# A helical minibinder against a Nocardiaceae VOC family protein

The starting design is a three-helix minibinder of 69 residues, modelled against a VOC family protein from Nocardiaceae.

Target sequence: MPSFPGLAHVAITVSDLERSVEWYSQLFDSRPVLDEDEESGGFHHSVFALADGMLFGLHTHHGSTAEAPFDERRTGLDHIAFGCSQEELIQWRERLTELKIEHSGIKHAHYGSGISFRDQDNVALEFFAPPA

Starting binder: GFFSPDATLEELKQAGIDIVAQLLELRRSPDANSPKVQAEIRRLKRMQREVADLMAEKSPSMAAYLLRQ

Predicted starting complex, target first:
Amino acid sequence: MPSFPGLAHVAITVSDLERSVEWYSQLFDSRPVLDEDEESGGFHHSVFALADGMLFGLHTHHGSTAEAPFDERRTGLDHIAFGCSQEELIQWRERLTELKIEHSGIKHAHYGSGISFRDQDNVALEFFAPPA
Amino acid sequence: GFFSPDATLEELKQAGIDIVAQLLELRRSPDANSPKVQAEIRRLKRMQREVADLMAEKSPSMAAYLLRQ
């Protein structure tokens, strides 16, 4: 039996696609590689290509709007973490500050260090670095 | 096809970015609904599909999300 595979993509539903595309383009320092209607699923999406073949999608669903901002206390997704080194975590803190994105600062624990922040729909995001 | 089957993932990523930028520009133009601009939008959408298909061939992990899902 092969090892259980890692994640290949993540998609989130956003309330304002154009605004979210700009926000994530600044964060990722990249533009979407695909932007189209997915007729079979009833949504439109803009897709970013991240490191190592990871795809990150922003979705809006036809005929509806998001009812409420993200809330990690609602059953479902709690947060998304992007992995980096301890040295890179310092660089990401500075970048979030440059982008005017409010954040927690670097928090240290025995299992590693992280910076928490939110997108425009309150989705919980994190840069995480394991111990050096 | 619009693209070499030998294009690298990096080249395909850049092509996708360029195509999406052009689609956005045409959709925002004052004459977006004209037959000429709509024909160009359709051509760019075909190019975008080819890029997605080629990326999926070169990276099986991307395939499920980029192919007709």

Binder helices 1 and 2 lie along target residues 31 to 36, where a loop runs into a strand, and their R27 and R49 form salt bridges with target D35 and E36. Helix 3 sets M62, Y65 and L66 against the target's sheet around L55.

All structures and binding effects here are inferred by computation, not observed. Each mutant is compared with the baseline, the best design up to that point.

## Q48->N

Upon Q48->N, the complex is predicted to form more readily, and this mutant becomes the baseline. In helix 2, glutamine rests on target L34 and hydrogen-bonds to the backbone of D35. Asparagine keeps both contacts and adds a bond to the backbone of target V33, so the shorter amide seems better placed along this strand. Binder A52 also meets target L34, and binder R28 gains a salt bridge with target E22.

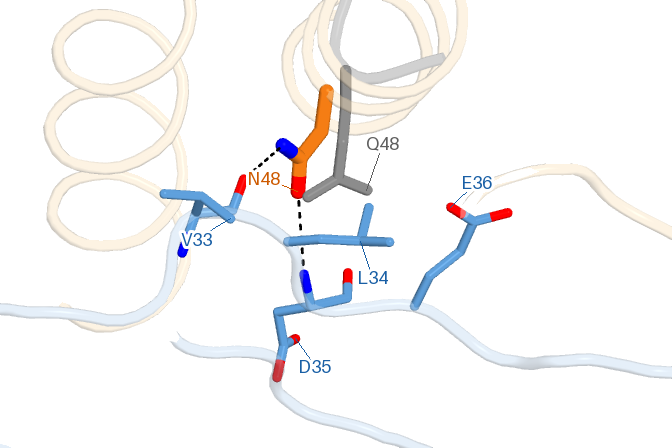
Q48->N beside target V33, L34, D35 and E36, with the old side chain gray, the new one orange and target residues blue. These views use one predicted model apiece and draw its polar contacts as dashes; the text goes by what most predictions agree on, which may be fewer bonds.

## R28->N, L66->I and Q69->N

The R28->N, L66->I, Q69->N mutant is dropped, with far weaker predicted binding. In the baseline, binder R28 pairs with target E22, L66 leans on target L55, and the terminal Q69 grazes target E38 and S40. The mutant has no reliable modelled placement, and the three effects cannot be separated here.

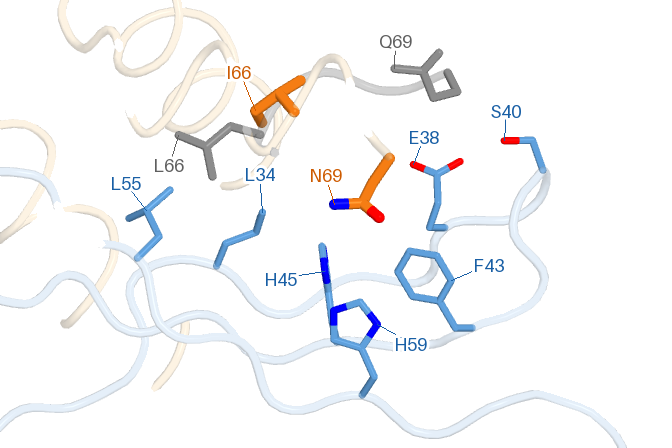
Q69->N and L66->I laid onto the baseline pose, near target L34, E38, S40 and L55.

## L66->I

After L66->I alone, the binder is predicted to bind far more loosely. Leucine in helix 3 touches target L55, whereas isoleucine finds no lasting partner, and a new contact between binder Q69 and target E38 does not compensate. The isomers are similarly hydrophobic, so shape probably matters. This substitution could by itself account for the preceding loss.

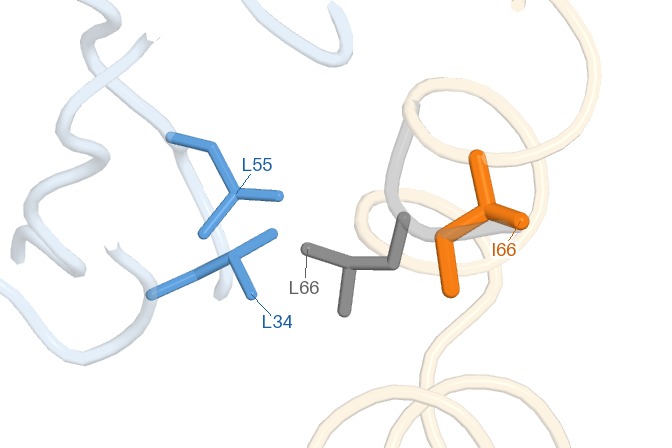
L66->I with target L34 and L55.

## L24->V

Upon L24->V, the complex is expected to form less readily. Binder L24, in helix 1, only brushes target E18, E22 and R31. The shorter valine loses steady contact, and the salt bridge from binder R28 to target E22 disappears. Leucine's reach, or its greater preference for helices, may help seat this edge of the interface.

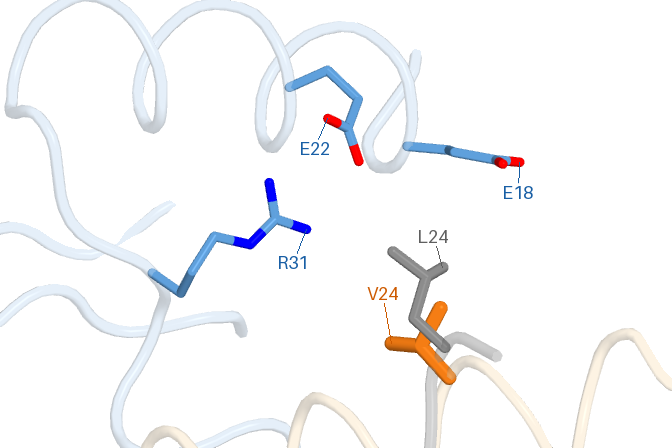
L24->V with target E18, E22 and R31.

## V20->A, R28->E and N48->S

The V20->A, R28->E, N48->S mutant is discarded, as it is computed to bind far worse and has no dependable docking arrangement. Alanine offers less surface to target P32, L34 and D35, glutamate would face the like charge of target E22, and serine lacks the amide that bonds to the target backbone. Any of these could contribute.

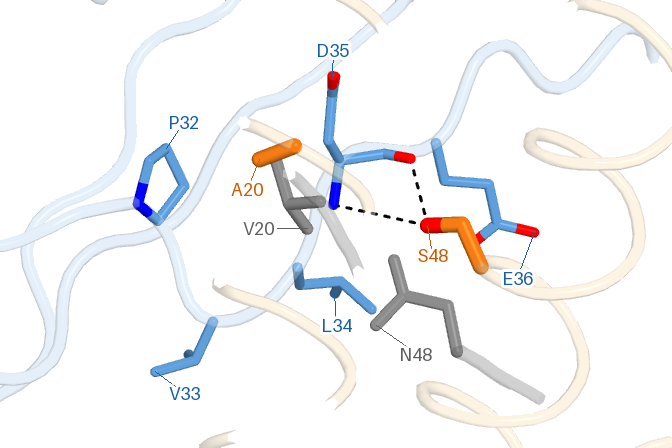
V20->A and N48->S along target P32 to E36.

## K13->Q, V20->L and R27->K

After K13->Q, V20->L and R27->K, the binder is expected to bind much more loosely. All three lie in helix 1, where K13 covers target V33 and A49, V20 sits against target P32, L34 and D35, and R27 pairs with that same D35. The substitutions are fairly conservative, yet the model cannot settle on a pose, and no single cause stands out.

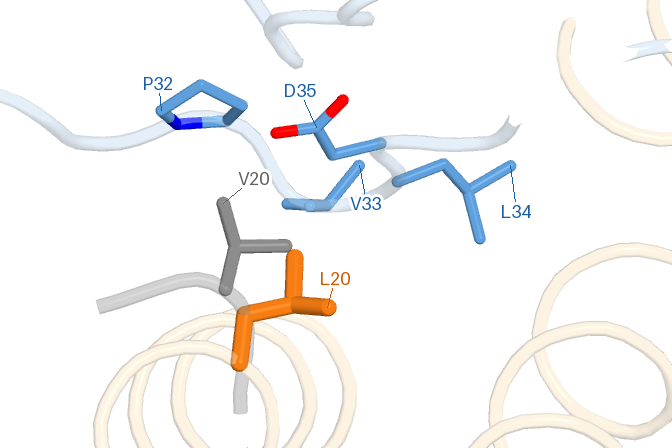
V20->L with target P32, V33, L34 and D35.

## Y65->D

Upon Y65->D, the complex is predicted to form far less readily. The helix 3 tyrosine spreads over target H9, H45, V47, L55, G57 and H59, hydrogen-bonding to H59. Aspartate gives up that footprint and, in a shifted pose, lies near the like charge of target D52. Binder V20 gains target V33, but R28 loses its salt bridge. Lost aromatic packing and repulsion plausibly both count.

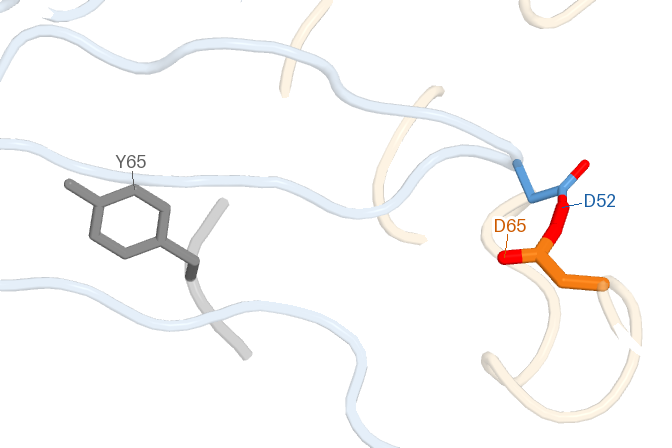
Y65->D near target D52, with the baseline binder laid onto the mutant's pose.

## L66->Y

The L66->Y mutant is set aside, with much poorer predicted binding. The new ring contacts target L34 instead of L55. Next door, binder Y65 gains a hydrogen bond to target H45 but loses its packing against G57 and H59. Like isoleucine, tyrosine misses target L55, which suggests a need for leucine's particular shape.

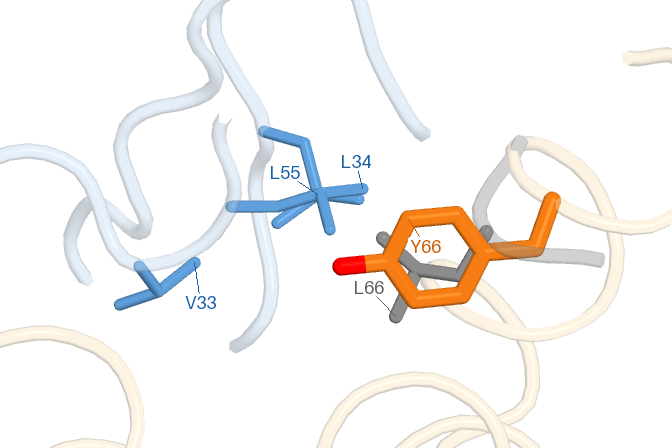
L66->Y with target V33, L34 and L55.

## A39->R, N48->Q and L66->K

After A39->R, N48->Q and L66->K, the binder is computed to bind far more loosely, and its position on the target is uncertain. Binder A39, in helix 2, has no regular target partner to lose. Glutamine at 48 undoes the earlier gain, and lysine puts a charge where leucine met target L55. The lysine is a reasonable suspect but is not tested alone.

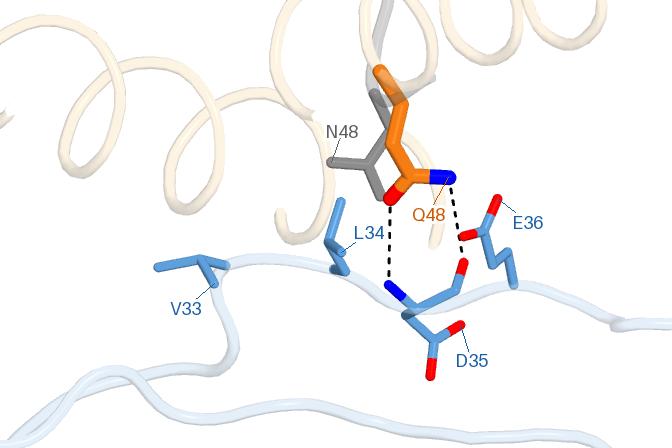
N48->Q with target V33, L34, D35 and E36.

## G16->S

Upon G16->S, the complex is expected to form much less readily, and no convincing pose emerges. Binder G16 makes only glancing contact with target P32 and V33. Glycine probably lets helix 1 approach this stretch closely, leaving too little room for even a small polar side chain.

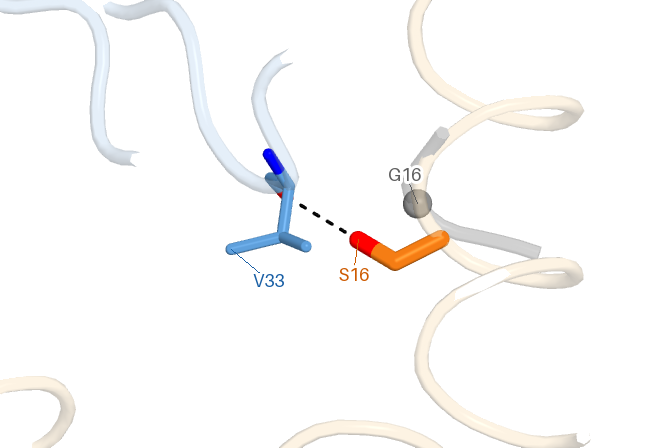
G16->S with target V33.

## V20->L, L24->M and R68->S

The V20->L, L24->M, R68->S mutant is dropped, with far worse computed binding and no trustworthy placement. It reshapes two helix 1 side chains, which face target P32 to D35 and the patch around target R31, and removes a tail arginine that skims target E38. Both mutants carrying V20->L lose their pose, though neither isolates it.

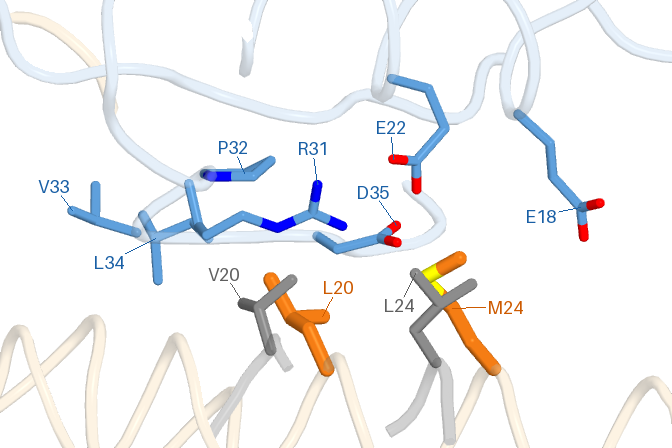
V20->L and L24->M with target E18, E22 and R31 to D35.

## L24->N

After L24->N, the binder is expected to bind far more loosely. Asparagine retains only a faint contact with target R31, and the pose shifts. The effect reaches helix 3, where binder M62, Y65 and L66 lose target G53, H59 and L55 respectively. Together with the valine result, this suggests that L24 helps orient the whole binder despite its light contacts.

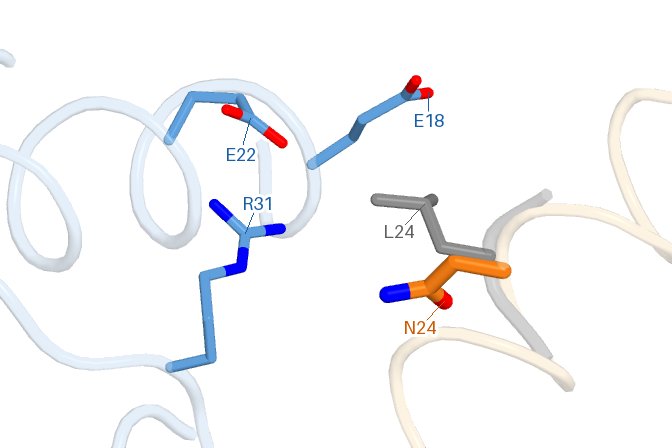
L24->N with target E18, E22 and R31.

## V20->F, Y65->F and R68->K

Upon V20->F, Y65->F and R68->K, the complex is predicted to form less readily. Binder F20 keeps target P32 and D35 and trades L34 for V21 and R31, so a larger residue can be accommodated. F65 covers much of tyrosine's patch and adds target A11, but loses H45 and the hydrogen bond to H59. K68 meets target E36 and bonds to the backbone of D37. The missing hydroxyl may matter, but the effects are entangled.

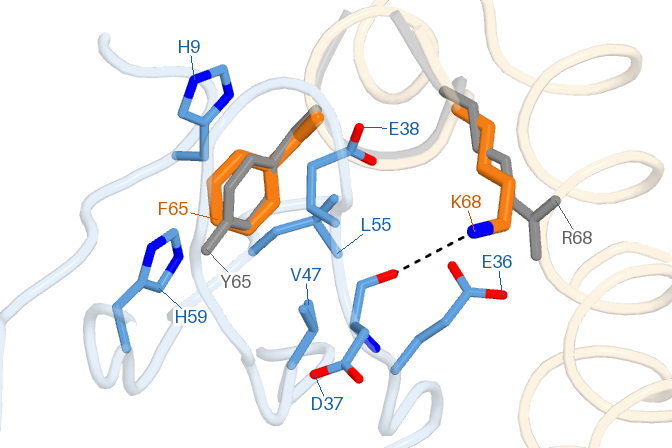
Y65->F and R68->K with target H9, E36, D37, E38, V47, L55 and H59.

## K13->L

The K13->L mutant is a keeper, predicted to bind better, and becomes the baseline. Leucine actually touches target V33 and A49 more lightly than lysine does, but binder V20 now reaches target V33 and binder L24 settles against target R31. Removing a charge beside a nonpolar patch may let helix 1 seat better.

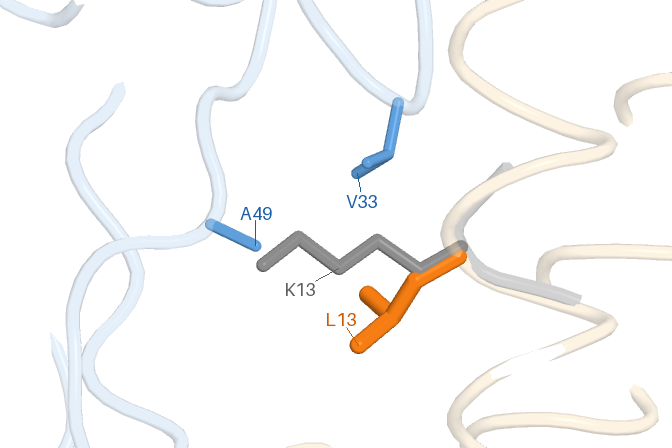
K13->L with target V33 and A49.

## I17->E, S61->N and Q69->K

After I17->E, S61->N and Q69->K, the binder is predicted to bind more tightly, and all three carry into the baseline. Binder I17 lies against target R31 and V33; glutamate gives up V33, stays against R31 and hydrogen-bonds to its backbone. Binder position 61 remains in faint contact with target A8, and 69 goes from resting on target S40 to grazing E38 and S40.

The new hydrogen bond is a plausible source of the gain, though it is not isolated. Binder L24 loosens from target R31 and R28 loses its salt bridge with target E22, so that bridge appears dispensable.

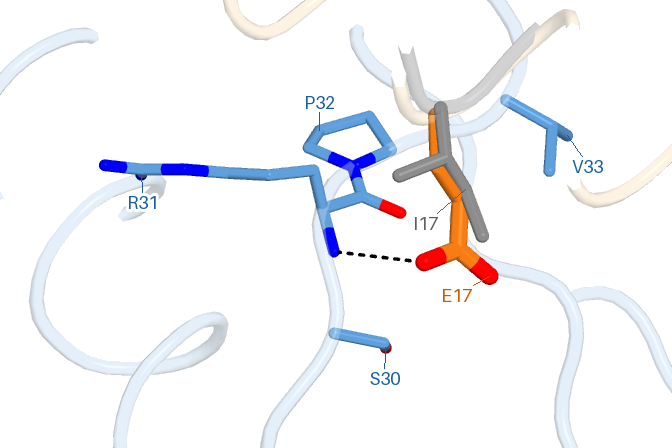
I17->E with target S30, R31, P32 and V33.

## N48->Q

Upon N48->Q, the complex is expected to form less readily, so asparagine stays. Glutamine lies against target L34 and D35 and still bonds to the D35 backbone, but the bond to V33 is gone. Binder A52 loses target L34, while binder L13 gains target V33. This mirrors the first mutant and supports the shorter amide.

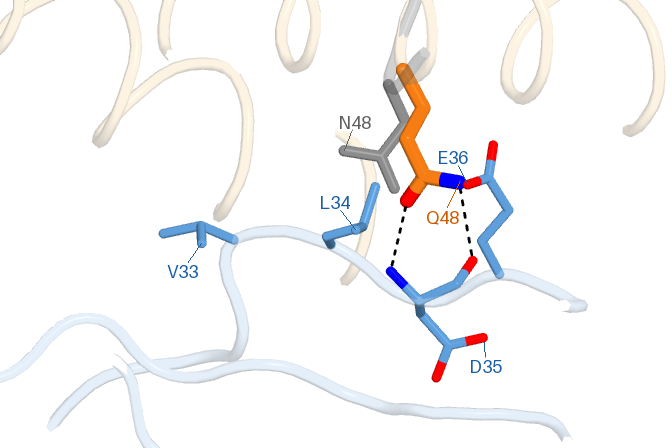
N48->Q beside target V33, L34, D35 and E36.

## N48->L, Y65->A and K69->T

The N48->L, Y65->A, K69->T mutant is discarded, with far weaker predicted binding and no credible pose. Leucine's side chain cannot hydrogen-bond to target V33 and D35, and alanine removes the ring that covers the target's sheet. Both probably matter more than the loss of binder K69, which only skims target E38 and S40.

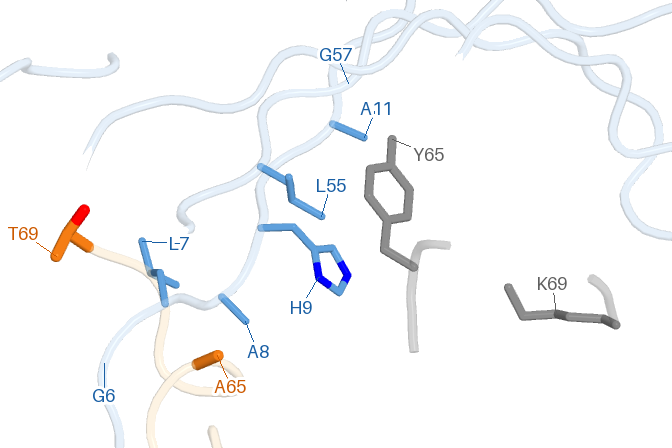
Y65->A and K69->T laid onto the baseline pose, with target A8, H9, A11, L55 and G57.

## What the target asks of a binder

The best design carries K13->L, I17->E, Q48->N, S61->N and Q69->K. It is predicted to bind far better than the start, with a confidently modelled interface.

Final binder: GFFSPDATLEELLQAGEDIVAQLLELRRSPDANSPKVQAEIRRLKRMNREVADLMAEKSPNMAAYLLRK

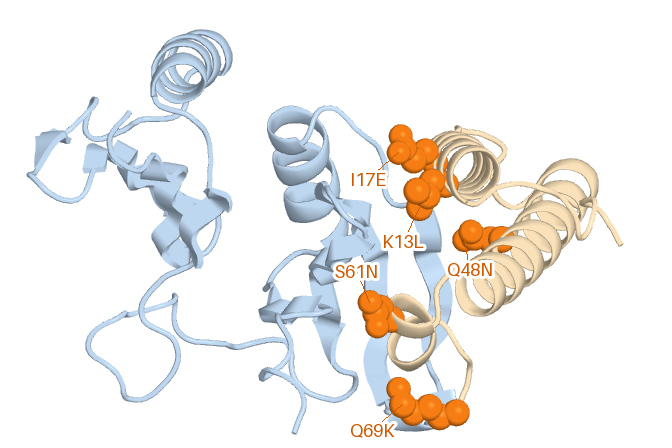
The whole final complex, with the target pale blue, the binder pale orange and side chains that differ from the start as orange spheres.

Along target R31 to E36, the predictions favor backbone hydrogen bonds surrounded by compact nonpolar packing. Binder N48 bonds to target V33 and D35, and binder E17 to target R31. Binder V20, A52 and M55 supply the packing, while R27, R49 and R68 pair with the target's acidic D35 and E36. In helix 1, the models prefer leucine at 13 and 24 and glycine at 16.

On the target's sheet, they favor tyrosine at binder position 65, covering the histidine-rich patch and bonding to target H59, with M62 and L66 against target L55.

The predictions argue against acid at 65, isoleucine or tyrosine at 66, serine at 16, a shorter residue at 24 and a longer amide at 48. Even lightly contacting positions can be costly to change.